The starting design is an 80-residue minibinder that rests its strands and loops against the target, a DUF2147 domain-containing protein from Pseudomonadota.

Target sequence: MSQPAVPQGVWLMDGRVAVQIFECEGLMCGRVVWLRVPRDPQGQFNLDKKNPVPALRRRKLCGLTILWGLRPTGSNHWVDGWFYNPDDGKSYSVKADLQSDDVIVARIYAGVPIFGRTKTLARVAHETSDGWC

Starting design: MDDLSIEEIVELLKSGDKEVQKKVLKHIKKQGESYNQGLIAFKVKGKSYVFMPPAMSQDKNPKYVVKIDGKSYVIEEVEE

This is the structural model for those sequences.
């Protein structure tokens, strides 16, 4: 049995956050490794303050897992995952397709996929601007 | 049922007995709040904890790791 090869590396989403994709018990996961705006106007690290779990609200956005649990189905396709959006504190279902070595297309949705949104993640190097975790 | 320490809860979850694991999870869910993705925030003897998939933990060497139905989870003490 071949190990499903998650598309490891650093991937930019929306020009605002870079996610490091890694394998987690045979699934695809992703954690924040870069933020375009890592600090508030007072110079303090931005926190996960809208998290519905009060005990987790003091965690930095830097290093936060926002993509997790995507199960491989073959053909560069992953399903049944979760996407956590710190901007609203909500978790969404996600599925992803690796369209090329440098492009992942993710469908993020609540309930049924037809009402979701599509986001494109572009592979990037770690040598961009300050903001790295 | 009810005055367990965190260590006792973790030992019961580590037992590998599915019925024991179900009862303990049901107990901590009643004592706390459950969220999407199977996160449970709960308190034991005045301290706060979160039960979650390992990928959601920022601790590289988590103290409490359990396996339920072939999947790993961590329990992390959190500060308030």
């Amino acid at each position: 049995m071949s190990q499903p090869a998650v598309p490891q590396g650093v991937w930019l989403m929306d020009g605002r956050v870079a996610v490091q994709i890694f394998e987690c018990e045979g699934l695809m996961c992703g954690r924040v490794v870069w933020l375009r705006v890592p600090r508030d106007p007072q110079g303090q690290f931005n926190l996960d303050k809208k998290n519905p779990v009060p005990a987790l609200r003091r965690r930095k956005l830097c290093g936060l897992t926002i993509l997790w649990g995507l199960r491989p189905t073959g053909s560069n396709h992953w399903v049944d995952g979760w996407f956590y959006n710190p901007d609203d504190g909500k978790s969404y279902s996600v599925k992803a397709d690796l369209q090329s070595d440098d492009v992942i297309v993710a469908r993020i949705y609540a309930g049924v996929p037809i009402f979701g949104r599509t986001k494109t993640l572009a592979r990037v190097a770690h040598e961009t601007s300050d903001g790295w975790c | 049922m009810d005055d367990l320490s965190i260590e006792e809860i973790v030992e019961l979850l580590k037992s590998g007995d599915k019925e024991v694991q179900k009862k303990v999870l049901k107990h901590i869910k009643k004592q706390g709040e459950s969220y999407n993705q199977g996160l449970i925030a709960f308190k034991v003897k005045g301290k706060s904890y979160v039960f979650m998939p390992p990928a959601m933990s920022q601790d590289k060497n988590p103290k409490y790791v359990v396996k339920i139905d072939g999947k790993s989870y961590v329990i992390e003490e959190v500060e308030e």

From the binder's strands, Y35 lies against target P52 and V53, V50 meets target L56, P53 touches target W68, and S72 hydrogen bonds to target E25. From its loops, Q37 reaches target W68, W82 and S91, while A55 and M56 use their backbones to hydrogen bond to target T65 and R59, respectively.

The structures and the effect of every mutation come from a computer model's predictions, not from measurement. Each variant is made from the running best, and mutated positions always belong to the binder.

## Variant 1: position 39

Mutating L to I at position 39 improves predicted binding. The leucine only grazes target V53 and L56, whereas isoleucine settles against V53, perhaps because it branches closer to the backbone. Elsewhere, binder Q58 gains contact with target G63, and binder Y35 loses its hydrogen bond to the backbone of target P52. I39 is carried forward.

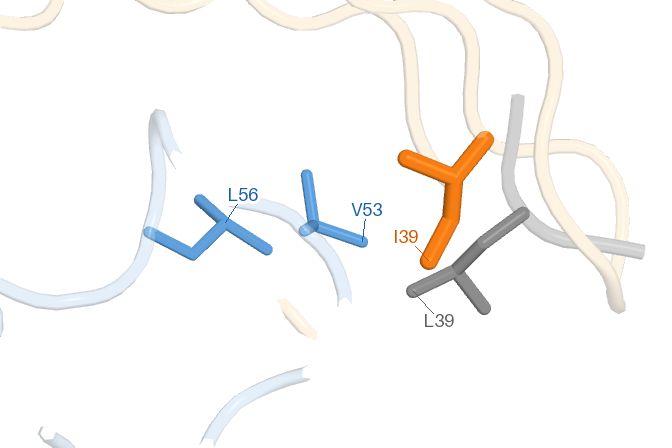
L to I at position 39 near target V53 and L56, with the old side chain gray, the new one orange and target residues blue. Dashes in these pictures mark polar contacts in a single prediction; only those that persist from model to model count as bonds in the text.

## Variant 2: position 58

Changing Q to L at position 58 gives a predicted loss. This loop glutamine hydrogen bonds to the backbone of target C62, which a leucine side chain cannot do. Leucine leans on target R59 and L64 instead, the binder shifts, and contacts with target W68 and T65 are lost. The new nonpolar contact seems a poor substitute for a polar anchor, and Q58 stays.

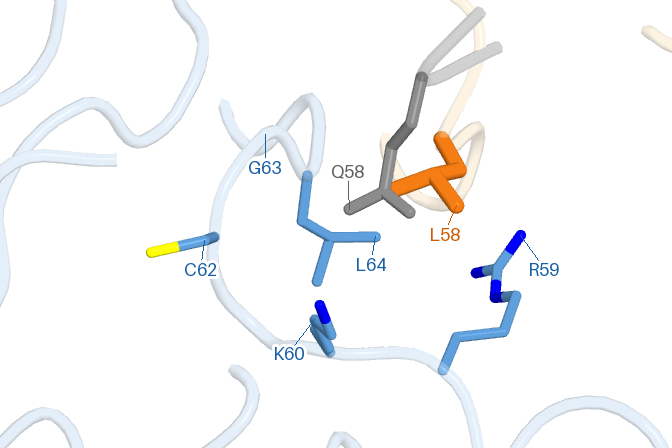
Q to L at position 58, with target R59, C62, G63 and L64.

## Variant 3: positions 56, 58 and 80

With M to E at position 56, Q to M at position 58 and E to H at position 80, predicted binding is far weaker. Beforehand, M56 touches target W68, Q58 bonds to target C62, and E80 contacts target A55 and R58. The model cannot place the variant reliably, so its contacts are unknown. A charge beside the tryptophan and the loss of the glutamine's amide are both plausible costs. None of the mutations is kept.

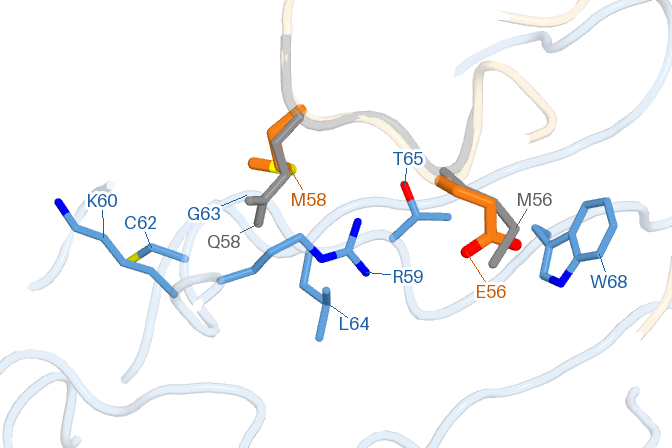
Q to M at position 58 and M to E at position 56, laid onto the earlier pose near target R59, C62 and W68.

## Variant 4: positions 33 and 37

Pairing E to K at position 33 with Q to F at position 37 brings a large predicted gain. Neither residue at 33 holds a contact with the target. At 37, glutamine touches and hydrogen bonds to target W68, while phenylalanine lies against target W68, W82 and S91. An aromatic ring suits the broad faces of tryptophans, making F37 the likelier cause, though it is not tested alone. Binder P53 loses its contact with target W68. Both mutations enter the running best.

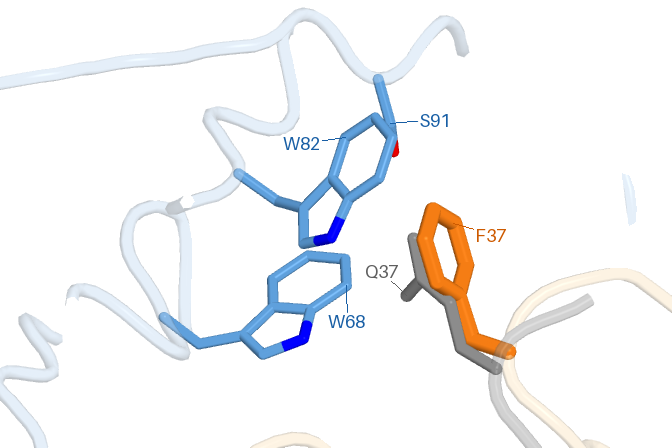
Q to F at position 37, beside target W68, W82 and S91.

## Variant 5: position 58

The mutation Q to Y at position 58 greatly reduces predicted binding. In the running best, glutamine hydrogen bonds to the backbone of target K60 as well as C62. Tyrosine keeps the C62 bond and adds contact with target L64, but gives up K60. The missing bond or the ring's bulk may be responsible; touching more of the target is not necessarily a gain. Q58 is retained.

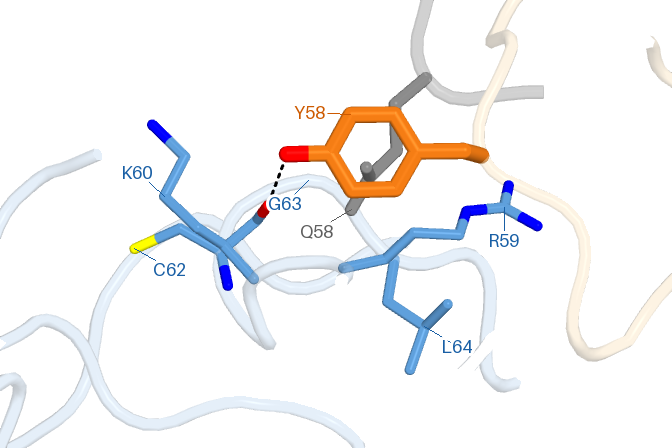
Q to Y at position 58, with target R59, K60, C62 and L64.

## Variant 6: position 34

After S to P at position 34, predicted binding is essentially unchanged. Neither residue engages the target consistently. Proline often disturbs a strand, but it appears tolerated at this point in the first one. The running best keeps its serine.

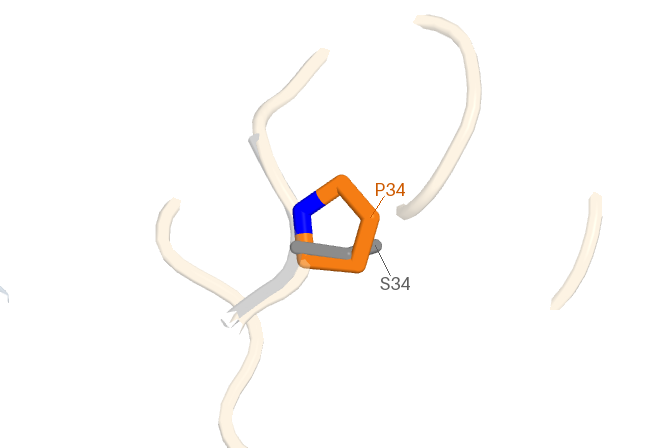
S to P at position 34, with no target residue close enough to draw.

## Variant 7: positions 35, 37 and 39

Combining Y to L at position 35, F to Q at position 37 and I to R at position 39 makes the design far less likely to bind, by the model. The original residues cover target P52, V53 and P54 and the tryptophan patch. No dependable arrangement emerges for the variant. Removing aromatic rings while putting a charge near target V53 probably undermines the nonpolar fit, and the set is discarded.

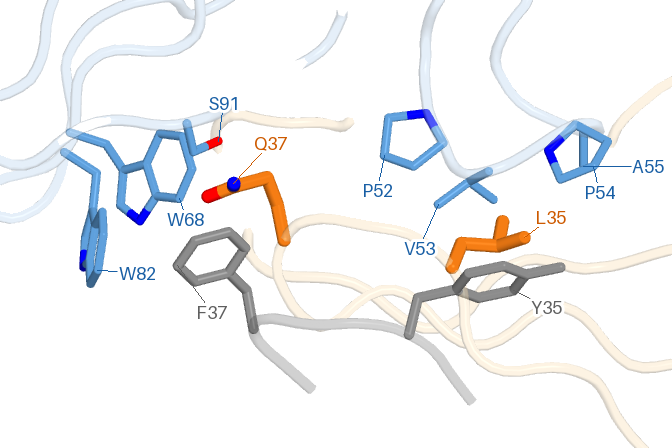
F to Q at position 37 and Y to L at position 35, overlaid on the earlier pose with target P52, V53, W68 and W82.

## Variant 8: positions 35, 58 and 67

A large predicted loss follows Y to L at position 35, Q to S at position 58 and K to Q at position 67. The variant's placement is uncertain. Leucine may cover target P52 to P54 less well than tyrosine, and serine may be too short to reach the backbone of target K60 and C62. Binder K67 has no lasting contact to lose. The running best stands.

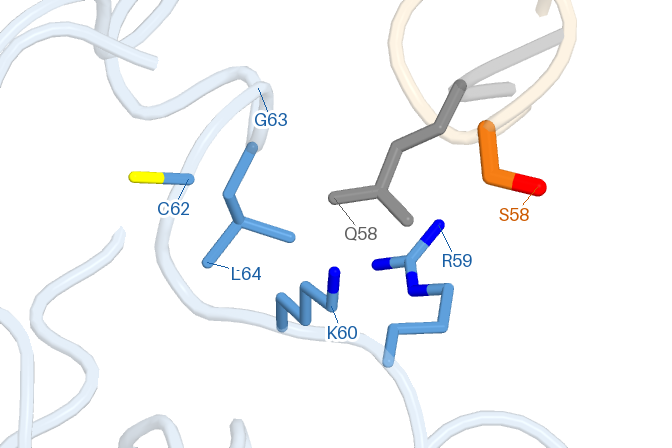
Q to S at position 58, laid onto the earlier pose beside target K60 and C62.

## Variant 9: positions 56 and 78

Predicted binding is much weaker with M to V at position 56 and V to L at position 78. M56 rests on target W68 and bonds through its backbone to target R59, while V78 only brushes target A55. Valine may lack methionine's reach, but without a trustworthy structure the blame cannot be divided between these loop mutations. Both are dropped.

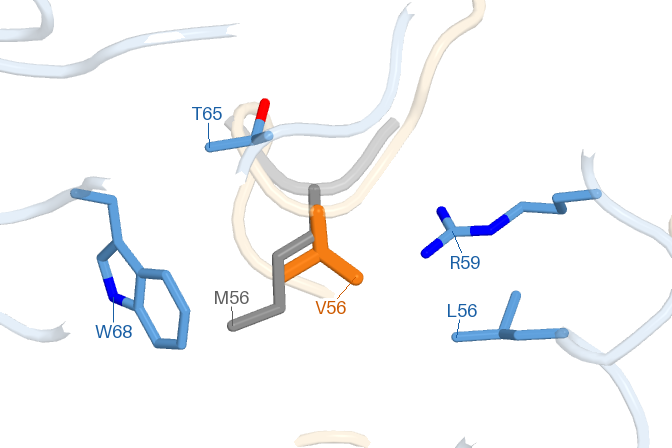
M to V at position 56, superimposed on the earlier pose with target R59 and W68.

## Variant 10: positions 50, 52 and 58

Together, V to I at position 50, M to D at position 52 and Q to L at position 58 sharply reduce predicted binding. V50 sits against target L56, with M52 at the fringe of the same leucine, where a charged aspartate would probably be unwelcome. L58 has already been unfavorable alone. The model settles on no clear complex, and nothing is carried forward.

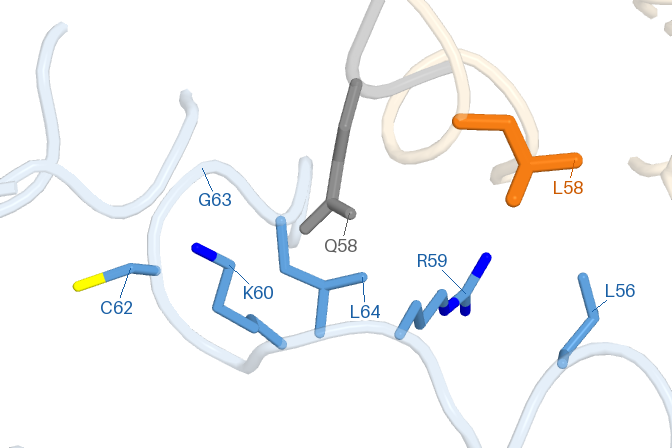
Q to L at position 58, with target L56, R59, K60 and C62.

## Variant 11: positions 52 and 71

Mutating M to W at position 52 and K to N at position 71 produces a large predicted loss. Both original strand residues make only glancing contact, M52 with target L56 and R59, and K71 with target E25. Such light contacts do not explain the result, and the variant has no reliable placement. Tryptophan might simply be too bulky here. Neither mutation is kept.

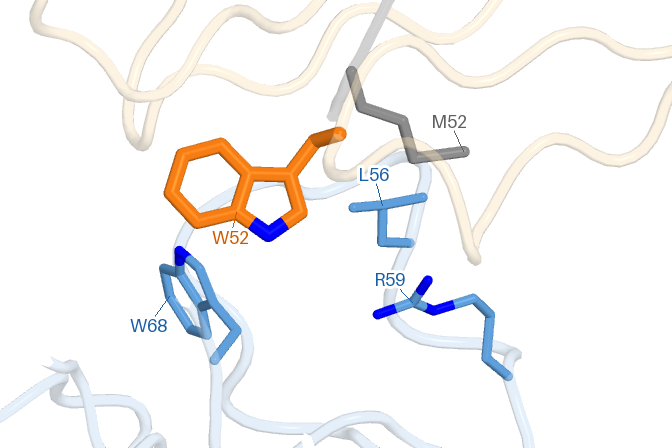
M to W at position 52, laid onto the earlier pose near target L56, R59 and W68.

## Variant 12: positions 37, 56 and 71

With F to E at position 37, M to A at position 56 and K to H at position 71, the model finds binding far less likely. F37 and M56 both lie against target W68, whereas K71 is peripheral. The new contacts are unresolved, but a carboxylate and a lone methyl group would presumably cover that tryptophan poorly. The variant is set aside.

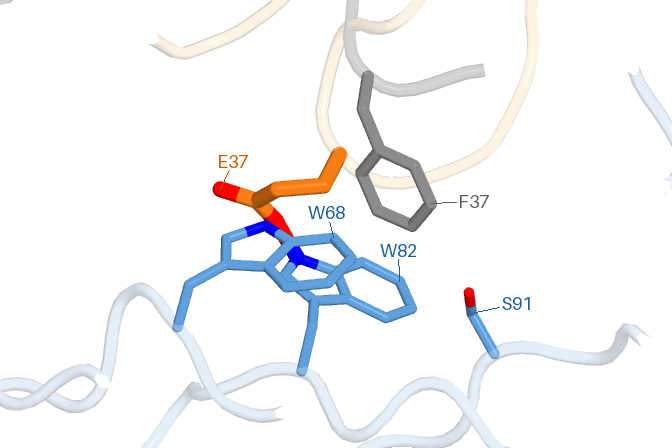
F to E at position 37, beside target W68, W82 and S91.

## Variant 13: positions 39, 55 and 79

The mutations I to F at position 39, A to T at position 55 and E to W at position 79 leave predicted binding far weaker. In the running best, I39 meets target V53, the backbone of binder A55 bonds to target T65, and E79 forms a salt bridge with target R58. Crowding at 39 or loss of the charge pair could matter, although the modelled complex is too uncertain to tell. The running best is unaltered.

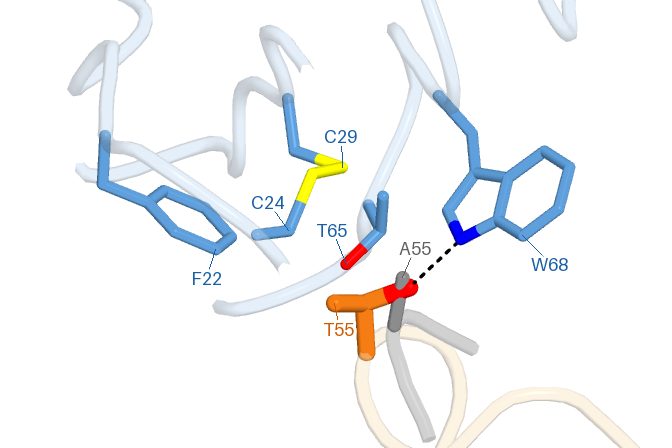
A to T at position 55, with target C24, C29 and T65.

## Variant 14: positions 28, 35 and 37

Predicted binding falls steeply with I to L at position 28, Y to F at position 35 and F to Q at position 37. Residue 28 makes no regular target contact. F35 keeps target P52 and V53 but misses P54, and Q37 hydrogen bonds to target S91 but misses W82. Binder I39 also loses target V53, and binder Q58 loses target R59 and K60. New contacts from binder P53 and V78 apparently do not compensate, and the variant is dropped.

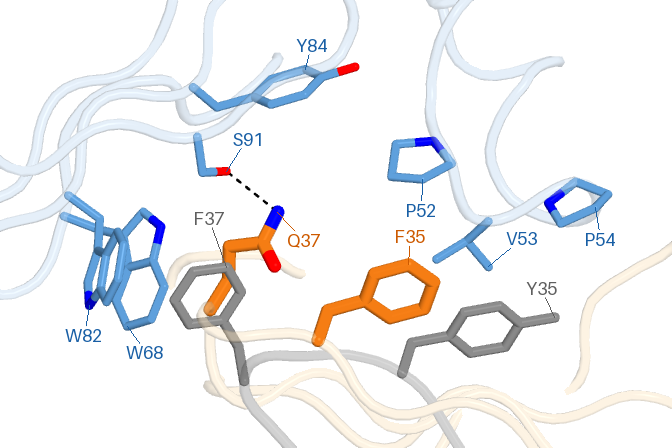
F to Q at position 37 and Y to F at position 35, with target P52, V53, P54, W68 and W82.

## Variant 15: position 28

On its own, I to L at position 28 weakens predicted binding. Neither side chain at this site in the second helix stays in touch with the target, so the contacts offer no explanation. The loss is smaller than in variant 14, suggesting that the mutations at 35, 37 or both added harm there. I28 remains.

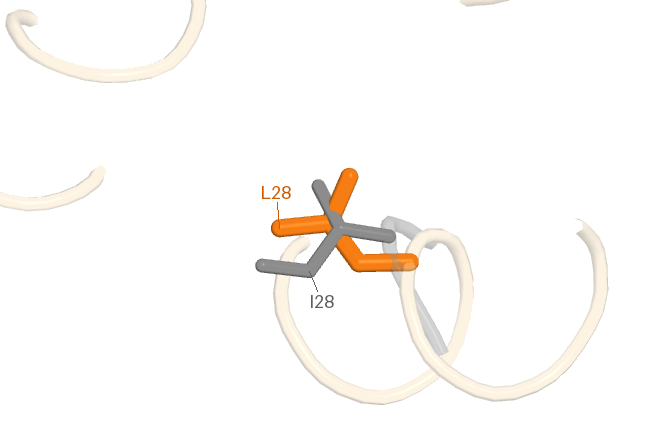
I to L at position 28, with no target residue near enough to show.

## Variant 16: positions 33, 54 and 55

Combining K to H at position 33, P to R at position 54 and A to V at position 55 makes predicted binding stronger. Residues 33 and 54 have no persistent target contact before or after. V55 preserves the backbone hydrogen bond to target T65 and adds contact with target C24 and C29, whose sulfur-containing side chains suit a small hydrophobic neighbor. Binder M52 also closes on target L56, and binder V78 on target A55. Valine offers the most direct explanation, but its effect is not isolated. All three mutations are kept.

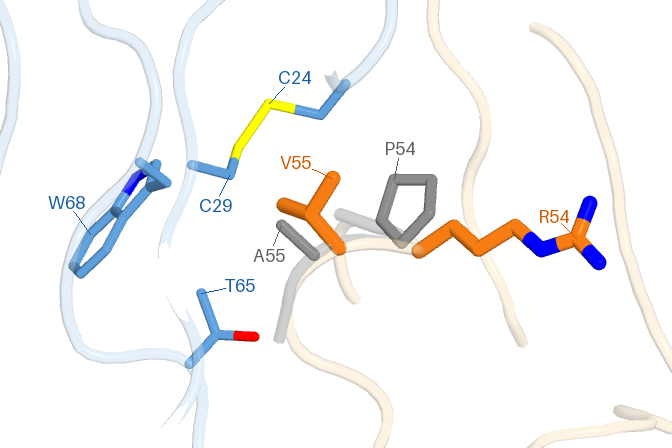
A to V at position 55 and P to R at position 54, with target C24, C29, T65 and W68.

## The final design and what the target favors

Variant 16 is the best overall, and its predicted binding is far stronger than the starting design's. It carries H33, F37, I39, R54 and V55, and the model is confident of its interface.

Final sequence: MDDLSIEEIVELLKSGDKEVQKKVLKHIKKQGHSYNFGIIAFKVKGKSYVFMPRVMSQDKNPKYVVKIDGKSYVIEEVEE

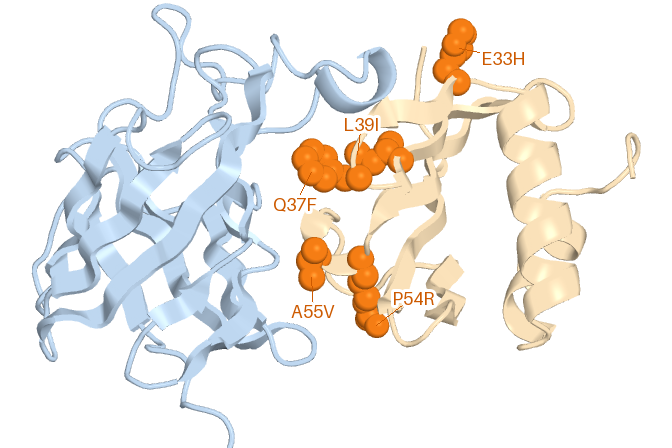
The final complex, with the target pale blue, the binder pale orange and side chains that differ from the start as orange spheres.

The predictions favor a mostly nonpolar interface held in place by hydrogen bonds involving the backbone. They point to an aromatic ring at binder position 37 against target W68 and W82, a long hydrophobic side chain such as methionine at 56 beside target W68, and a compact one such as valine at 55 against target C24 and C29. Along target P52 to L56, the preferred design has tyrosine at 35, isoleucine at 39 and nonpolar residues at 50, 52 and 78. Of these choices, only isoleucine at 39 is supported by a single mutation; the rest are inferred from contacts and combined changes.

Among the polar contacts, the model prefers glutamine at 58, whose amide can reach the backbone of target K60 and C62. Binder S72 bonds to target E25 in both the starting and final designs, though no alternative is tested.

The predictions argue against leucine or tyrosine at 58 and, less directly, against charge at 37, 39, 52 or 56, a shorter side chain at 56, and bulky rings at 39 or 52. They also favor keeping isoleucine at 28, a reminder that a conservative mutation without any target contact can still carry a predicted cost.